An alanine, with only a methyl group for a side chain, lies on a strand of the Archease domain-containing protein from Encephalitozoon. Around it are leucines and a mix of acidic and basic residues, and this is the surface that our 63-residue minibinder is modelled against. All the structures and binding effects here come from computation, not measurement.

The target: MQGTSHTAMRATAGKSLESIEFLDHPADIQMHCTASSLPELYEVAIKGMMSCSVRISATDRRLGRVELSETSDEMNMVGLLTHFMDLMYGEGLVVTEAAVLLRNGLLVCDYAVTSGSRCQSLCEIKAVTLCGLRVFEEDGIFHLYCIFDV

The starting binder: MVEVKRDEEGLYVEAERFIIYWRPGETVGEDLNDPEEFTDEDVDLFFEAYWALKRAVEAEEAQ

Predicted structure:
Amino acid sequence: MQGTSHTAMRATAGKSLESIEFLDHPADIQMHCTASSLPELYEVAIKGMMSCSVRISATDRRLGRVELSETSDEMNMVGLLTHFMDLMYGEGLVVTEAAVLLRNGLLVCDYAVTSGSRCQSLCEIKAVTLCGLRVFEEDGIFHLYCIFDV
Amino acid sequence: MVEVKRDEEGLYVEAERFIIYWRPGETVGEDLNDPEEFTDEDVDLFFEAYWALKRAVEAEEAQ
Repeated sequence: MQGTSHTAMRATAGKSLESIEFLDHPADIQMHCTASSLPELYEVAIKGMMSCSVRISATDRRLGRVELSETSDEMNMVGLLTHFMDLMYGEGLVVTEAAVLLRNGLLVCDYAVTSGSRCQSLCEIKAVTLCGLRVFEEDGIFHLYCIFDV
Repeated sequence: MVEVKRDEEGLYVEAERFIIYWRPGETVGEDLNDPEEFTDEDVDLFFEAYWALKRAVEAEEAQ
């Protein structure tokens, strides 16, 4: 691909009044997180996702716990972030604190939530995508790269 | 103002509405008293205690 054009691809679907265009859209958010340990990387990732999606007014918090045992660190990351997206968009609960432990193949997250009605939405995250998702350690530093579909 | 204590089974932090504890080879366990009634101050204390316990566990495992 030459990459020299942002011209939308246009398709005409059988009638003179109908058209389809595919346009360039720089809507995705890529997040890079670092931490000194894998449990901390999960905690930083939660903070990062929430910071781009909502401004939190943390009052009247309630504790919760979630446990995950996925096949990889990347899949645990997707599962954990998706859990908090589901709380926010499905139940109106916004995570304010989270602590993560990894033991014997089990990820345990103890967290606090508050009502989203007291929080200000910044942008809507539609999904944590698998595209470009990486969890790795380099020189004693843990890294996450992920892309949110917004 | 949390204090990490030791007993025969491991390390723990005890407060009015909870105890969190660690035993060697396990994750952190918790017993919560009426968690629906936690105030924001109880929640703050819970996470302060959780982080203090984790630091103590790391120090214990380093020696």

That alanine is the target's Ala99. The binder lays a helix across it, while a strand and loops reach toward the target's Leu63, Arg65 and Arg103. Each mutant is built on the best design so far, called the working design, and compared with it.

## A charge in the loop

The Phe38Glu mutant is predicted to be less able to bind the target. The binder's Phe38, in the loop before the helix, rests against the target's Leu63. With glutamate there, the binder shifts, the new residue only grazes the target's Leu101 and Arg103, and the salt bridge from binder Glu30 to target Arg65 disappears. A carboxylate is probably a poor substitute for a ring beside leucine. We keep Phe38.

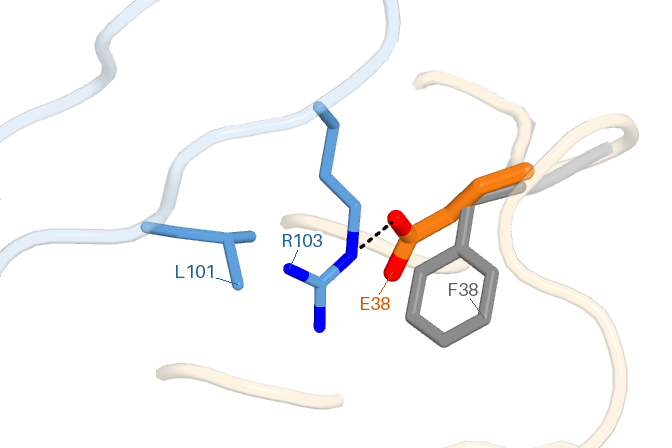
Phe38Glu near target Leu101 and Arg103, with the old binder overlaid on the new pose; the old side chain is gray, the new one orange and target residues blue. These views use one predicted model apiece and draw its polar contacts as dashes; the text goes by what most predictions agree on, which may be fewer bonds.

## One base for another

For Lys54Arg, the computed verdict is beneficial. Both side chains reach from the binder's helix to form a salt bridge with the target's Glu43, hydrogen-bond to its Val100 backbone and lie against its Leu101. The contacts don't explain the gain, though arginine's broad guanidinium group may serve the acid and the backbone together more comfortably. Arg54 joins the working design.

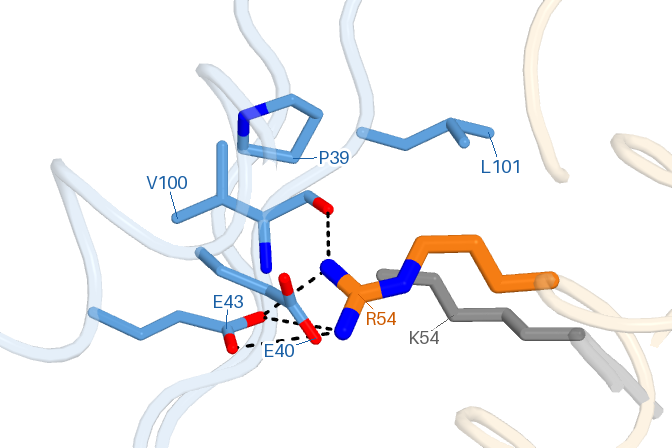
Lys54Arg with target Pro39, Glu40, Glu43, Val100 and Leu101.

## A different ring on the helix

Carrying Phe47His, the binder is expected to bind far worse than the working design, and it has no reliable pose. Its Phe47 covers the target's Leu63, Glu97 to Ala99, and Asp110 to Ala112. The alanines leave room for a large nonpolar ring to lie close, and the smaller, polar histidine probably fills that space badly.

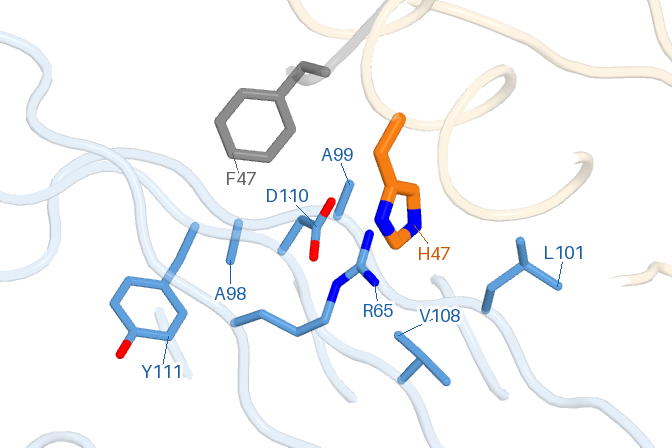
Phe47His with target Arg65, Ala99, Leu101, Asp110 and their neighbours.

## A pair of opposite charges

With Phe38Lys + Val43Glu, predicted binding suffers severely, and no convincing complex emerges. The binder's Phe38 and Val43 both touch the target's Leu63, and Val43 also lies against its Arg61. Putting charges around that leucine plausibly spoils a hydrophobic cluster, although the blame can't be divided between the substitutions.

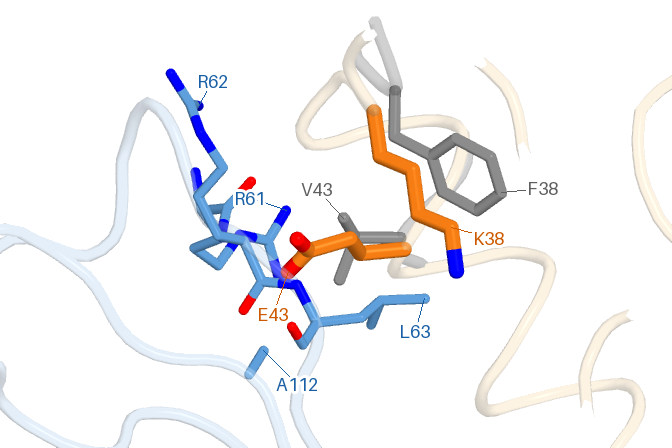
Phe38Lys + Val43Glu, overlaid on the earlier pose, with target Arg61, Arg62, Leu63 and Ala112.

## An amide at position 46

The expectation is that Phe46Asn weakens binding greatly, again leaving the pose uncertain. On the binder's helix, Phe46 spans the target's Leu63 and Asp110. Asparagine is short and polar, so it presumably cannot shield the leucine as the ring does.

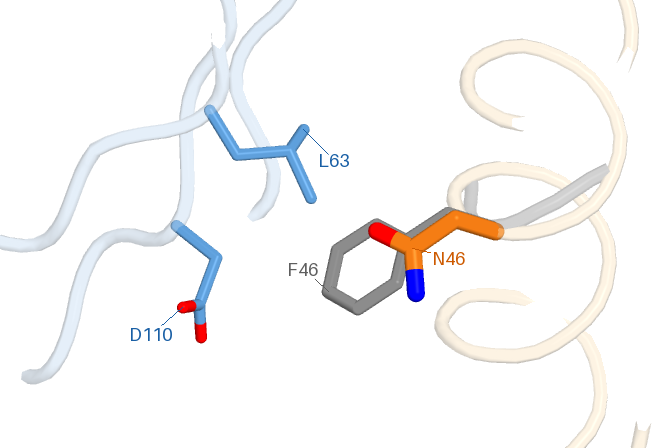
Phe46Asn, overlaid on the earlier pose, with target Leu63 and Asp110.

## Two changes at the rim

The Glu36Asp + Val57Gln mutant is predicted to be about as able to bind as the working design. The binder's loop residue 36 goes from brushing the target's Arg62 to making a backbone hydrogen bond with it. On the helix, residue 57 only skims the target's Arg103 either way. An extra hydrogen bond at the rim evidently need not pay off, and neither substitution is kept.

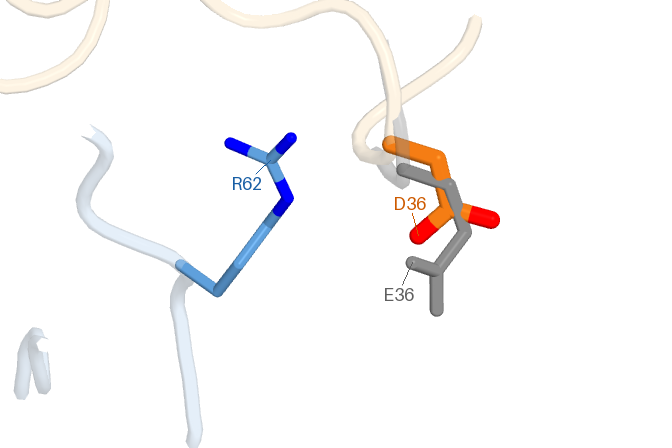
Glu36Asp beside target Arg62.

## Two of the binder's aspartates

For Asp34Asn + Asp42Glu, the modelled verdict is inconsequential. Neither the binder's loop position 34 nor its helix position 42 holds a lasting contact with the target, before or after. The mutant does adopt a different pose, which these mild changes don't readily explain. The working design stays as it is.

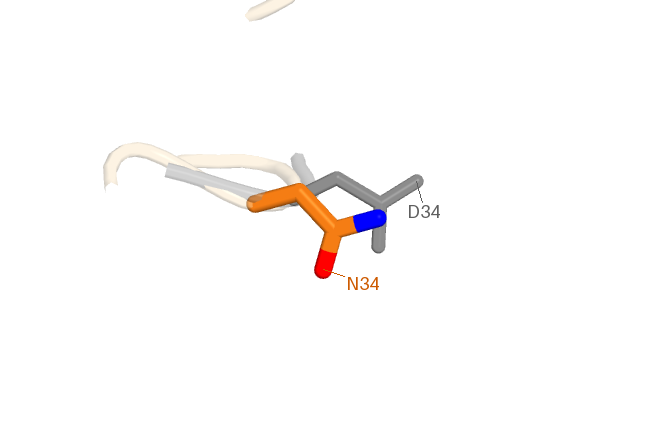
Asp34Asn, with the old binder overlaid on the new pose and no target residue close enough to show.

## Bulk in a loop

Carrying Gly25Trp + Glu26Arg, the binder is predicted to bind worse. Its Gly25 makes a backbone hydrogen bond to the target's Asn104, and its Glu26 sits at the fringe of that residue and Arg103. The mutant docks differently, with Trp25 against the target's Glu18, Val44 and Lys47, and Arg26 against its Glu40. The original fit may lack room for tryptophan, or disfavor one arginine approaching another.

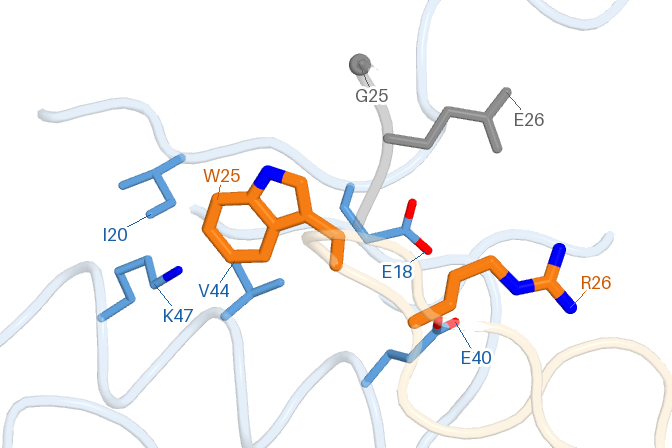
Gly25Trp + Glu26Arg, with the old binder overlaid on the new pose, near target Glu18, Glu40, Val44 and Lys47.

## Both ends of the helix

With Val43His + Glu61Ile, computed binding suffers. The binder's Val43 sits on the target's Arg61 and Leu63, while its Glu61 pairs with the target's Arg103. In the mutant's altered pose, His43 meets target Arg65 and Val108 and hydrogen-bonds to Arg103, and Ile61 just reaches target Lys15. These new contacts apparently don't repay the loss of a nonpolar contact and a salt bridge.

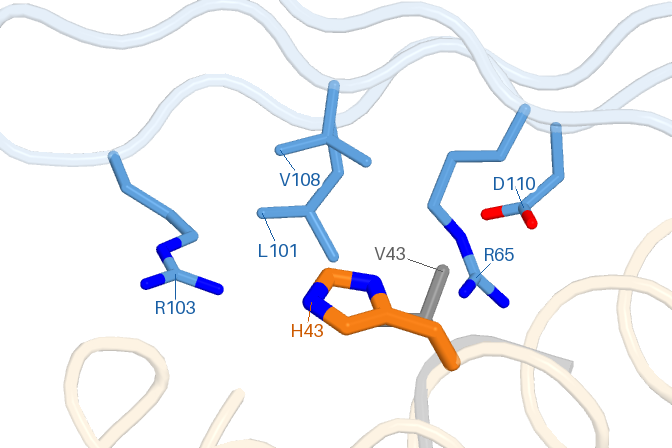
Val43His, with the old binder overlaid on the new pose, near target Arg65, Arg103 and Val108.

## Replacing two acids

The expectation is that Glu26Lys + Asp44Gly weakens binding. The binder's residue 26 stays marginal to the interface, but its Asp44 has a salt bridge with the target's Arg61 that glycine cannot make. Binder Asp40 also loses its hydrogen bonds to the backbone of target Asp60 and Arg61. Glycine may loosen the start of the helix, outweighing any relief from removing an acid near the target's Glu97, though the lysine could contribute too.

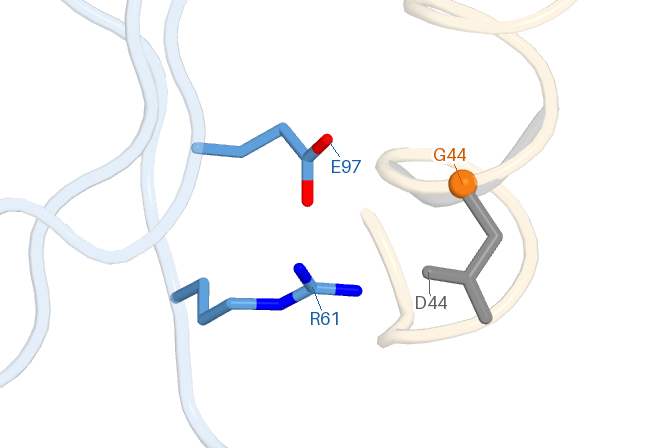
Asp44Gly with target Arg61 and Glu97.

## Neighbouring aromatics

The Phe46Thr + Tyr50Phe mutant is predicted to be less able to bind. The binder's Thr46 still touches the target's Leu63 but no longer reaches Asp110. Phe50 spreads onto target Val100, Leu101 and Val108, yet lacks the hydroxyl through which Tyr50 hydrogen-bonds to Asp110. Both changes take something from the same target aspartate, and either could account for the decline.

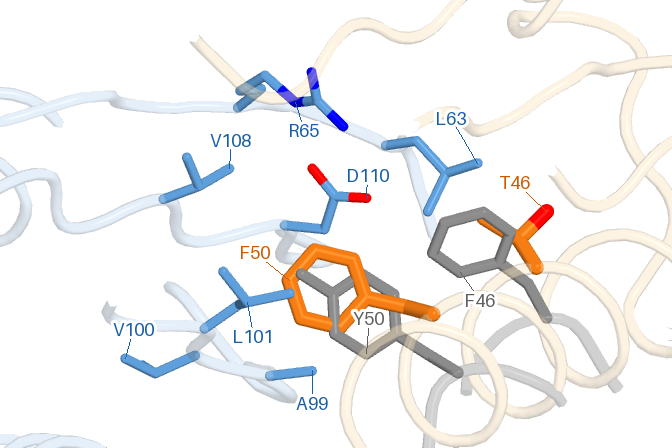
Phe46Thr + Tyr50Phe with target Leu63, Ala99, Leu101, Asp110 and their neighbours.

## Positions 38 and 50

For Phe38Asn + Tyr50Phe, the computed verdict is detrimental. The binder's Asn38 lets go of the target's Leu63, and Phe50 again trades the Asp110 hydrogen bond for wider nonpolar contact. The binder's Gly25 and Thr27 also lose their hold on target Asn104 and Val108. Since Tyr50Phe never appears alone, its own cost remains unknown.

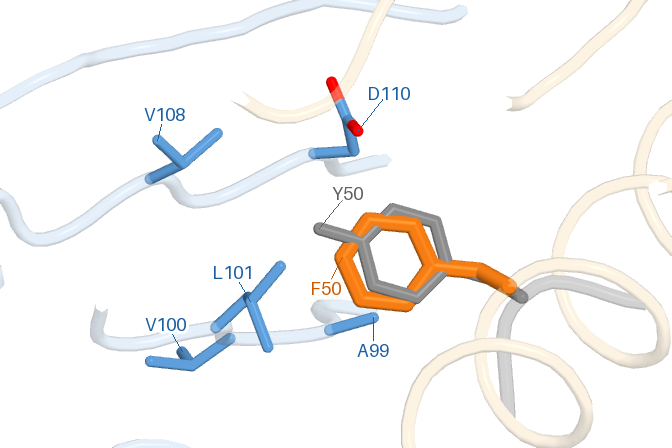
Tyr50Phe with target Ala99, Val100, Leu101, Val108 and Asp110.

## A glycine and a tryptophan

Carrying Asp34Gly + Tyr50Trp, the binder is predicted to bind better than the working design. Its Trp50 stays over the target's Ala99, extends onto Val100 and Leu101, and keeps a hydrogen bond to Asp110. An indole offers both a broad face and an NH donor, which seems to suit an acid set among nonpolar residues.

The binder's Gly34 has no regular partner, but nearby Leu32, Glu36 and Glu37 now settle against target Leu63, Arg62 and Asp60, respectively. A more flexible loop may therefore share the credit. Both substitutions are carried forward.

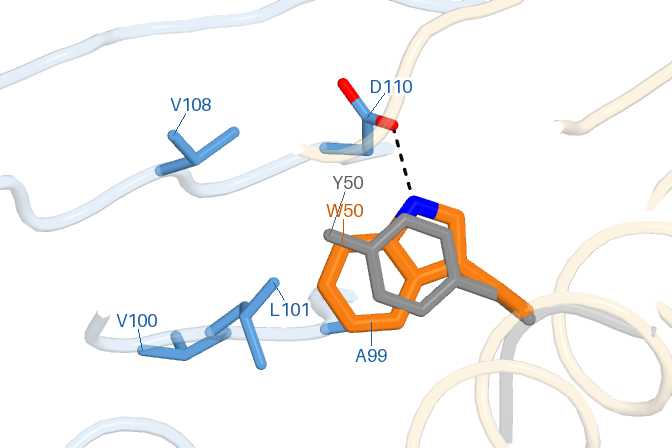
Tyr50Trp with target Ala99, Val100, Leu101, Val108 and Asp110.

## The strand and the helix

With Glu30Thr + Asp42Glu, predicted binding improves. On the binder's strand, Glu30 forms a salt bridge with the target's Arg65 but also sits close to its negatively charged Asp110. Threonine only brushes either one, so the repulsion may have cost more than the bridge earned. Binder residue 42 still has no steady partner, though glutamate could help by favoring the helix. Both enter the working design.

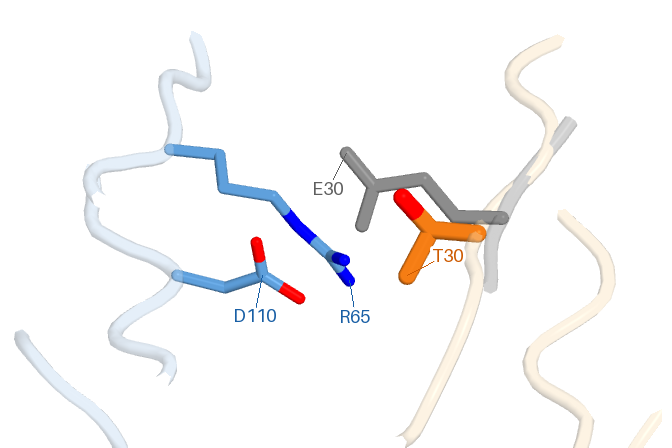
Glu30Thr with target Arg65 and Asp110.

## Position 54 revisited

The expectation is that Arg54Lys weakens binding. By now the binder's Arg54 also leans on the target's Pro39. Lysine keeps the contacts with target Val100 and Leu101 but loses Pro39 and the salt bridge to Glu43, and binder Trp51 loses its own hydrogen bond to Glu43. Arginine is thus preferred in two different backgrounds, perhaps for its reach, and it stays.

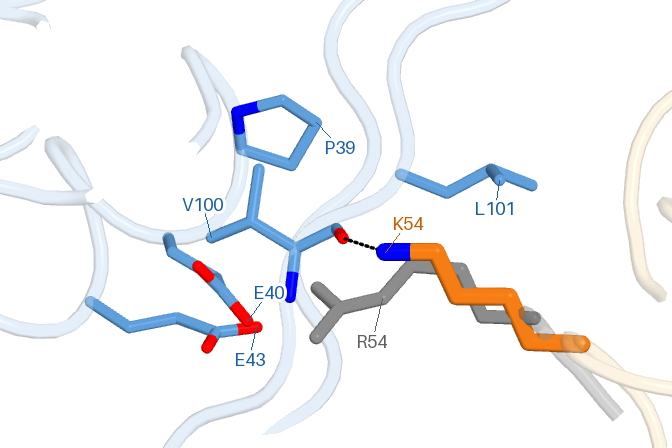
Arg54Lys with target Pro39, Glu40, Glu43, Val100 and Leu101.

## A leucine and a phenylalanine

The Leu32Val + Phe47Gln mutant is predicted to be far less able to bind, with no trustworthy pose. Valine shortens the binder's strand residue that meets the target's Leu63, while glutamine removes the ring over target Ala98, Ala99 and Ala112. The earlier histidine result makes position 47 the likelier cause, without clearing the valine.

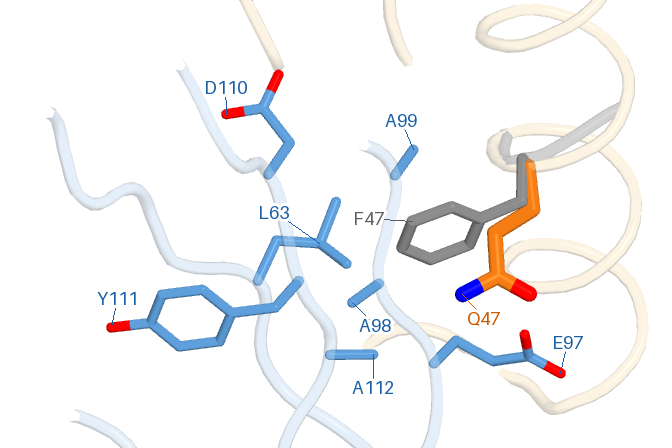
Phe47Gln, overlaid on the earlier pose, with target Leu63, Glu97 to Ala99, and Asp110 to Ala112.

## Two bases on the helix

For Trp50Arg + Trp51Lys, the modelled verdict is detrimental. Both new binder residues find salt bridges, Arg50 with the target's Asp110 and Lys51 with its Glu43, and both still touch Ala99. However, Arg50 gives up the packing on target Val100 and Leu101 and brings positive charge near Arg65. Charge pairing seems not to make up for the loss of two broad rings.

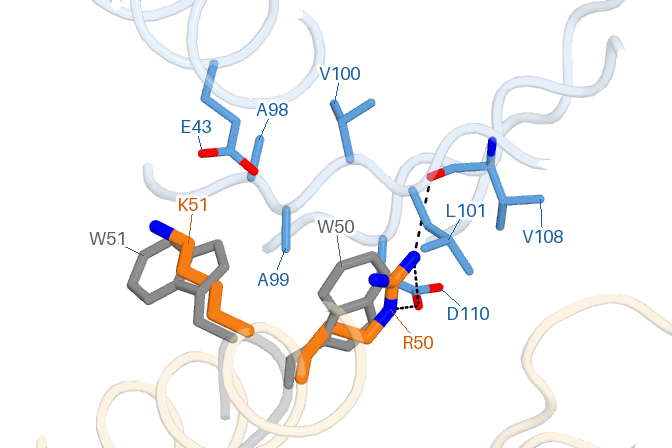
Trp50Arg + Trp51Lys with target Glu43, Ala99, Leu101, Asp110 and their neighbours.

## A carboxylate and a hydroxyl

Carrying Thr27Asp + Phe46Tyr, the binder is expected to bind worse. Its Thr27 nestles against the target's Leu106 and Val108, whereas aspartate loses the valine and lands near the like-charged Glu67. Binder Tyr46 stays on target Leu63 and adds a hydrogen bond to Asp110. The aspartate looks the likelier liability, but the tyrosine is untested alone, and neither is kept.

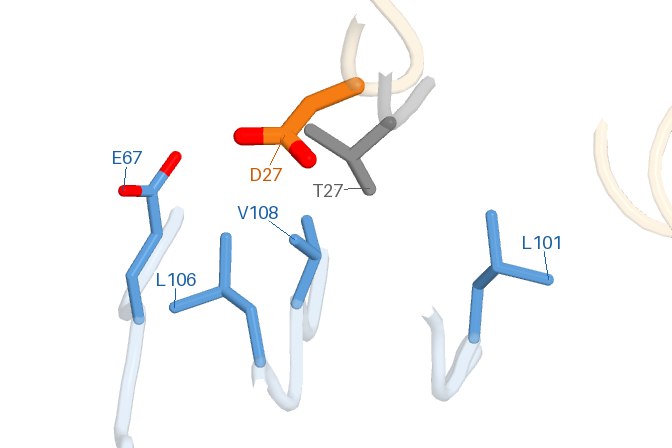
Thr27Asp with target Glu67, Leu101, Leu106 and Val108.

## Positions 30 and 61

With Thr30Gln + Glu61Tyr, predicted binding suffers badly. The binder takes up a different pose, in which its Gln30 lies against the target's Pro39 and hydrogen-bonds to the Val100 backbone, the territory formerly held by binder Arg54. Tyr61 finds no lasting partner, whereas Glu61 pairs with the target's Arg103. Losing that salt bridge may help unseat the helix, though the two effects can't be separated.

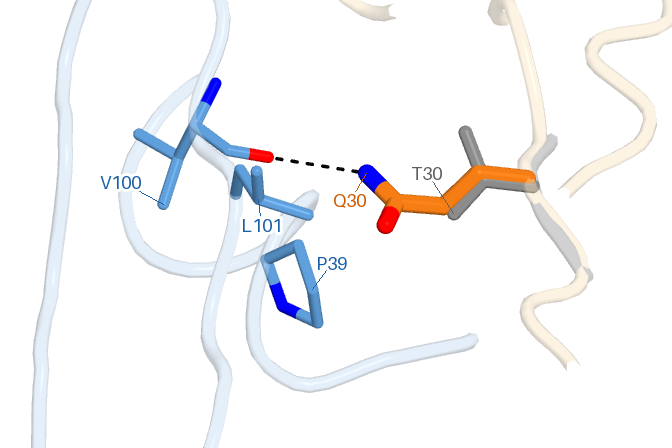
Thr30Gln, with the old binder overlaid on the new pose, near target Pro39, Val100 and Leu101.

## What the predictions favor

The best design overall carries Glu30Thr + Asp34Gly + Asp42Glu + Tyr50Trp + Lys54Arg. It is predicted to bind far better than the starting binder, and its interface is modelled with confidence.

The final binder: MVEVKRDEEGLYVEAERFIIYWRPGETVGTDLNGPEEFTDEEVDLFFEAWWALRRAVEAEEAQ

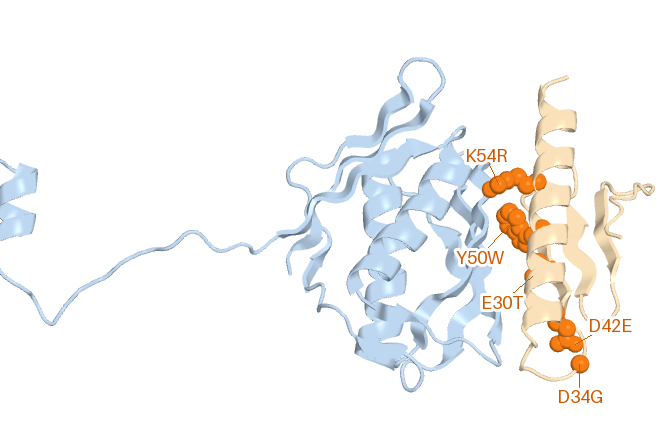
The final complex, with the target pale blue, the binder pale orange and the side chains that differ from the start as orange spheres.

The predictions favor a helix that presents large aromatic side chains to the target's strands. Binder Phe47 covers the alanine-rich patch around target Ala99, and Phe46 covers target Leu63, with Phe38 and Leu32 alongside. Tryptophan suits binder position 50, where it combines packing with a hydrogen bond to target Asp110, and Trp51 does much the same with target Ala99 and Glu43.

Around this core, the favored binder has arginine at 54 for the target's Glu43 and Val100 backbone, and acids at 40 and 61 for the target's Arg61 and Arg103. It has a small neutral residue at 30, near target Asp110, and keeps Thr27, Val43 and Asp44. Most of these preferences rest on paired substitutions and are less certain than those for Phe38, Phe46, Phe47 and Arg54.

The predictions argue against polar or charged replacements for the binder's phenylalanines, and more tentatively against bulk at 25 or added acid near the target's Glu67. On this surface, a new salt bridge or hydrogen bond appears to be a poor trade for a well-seated ring.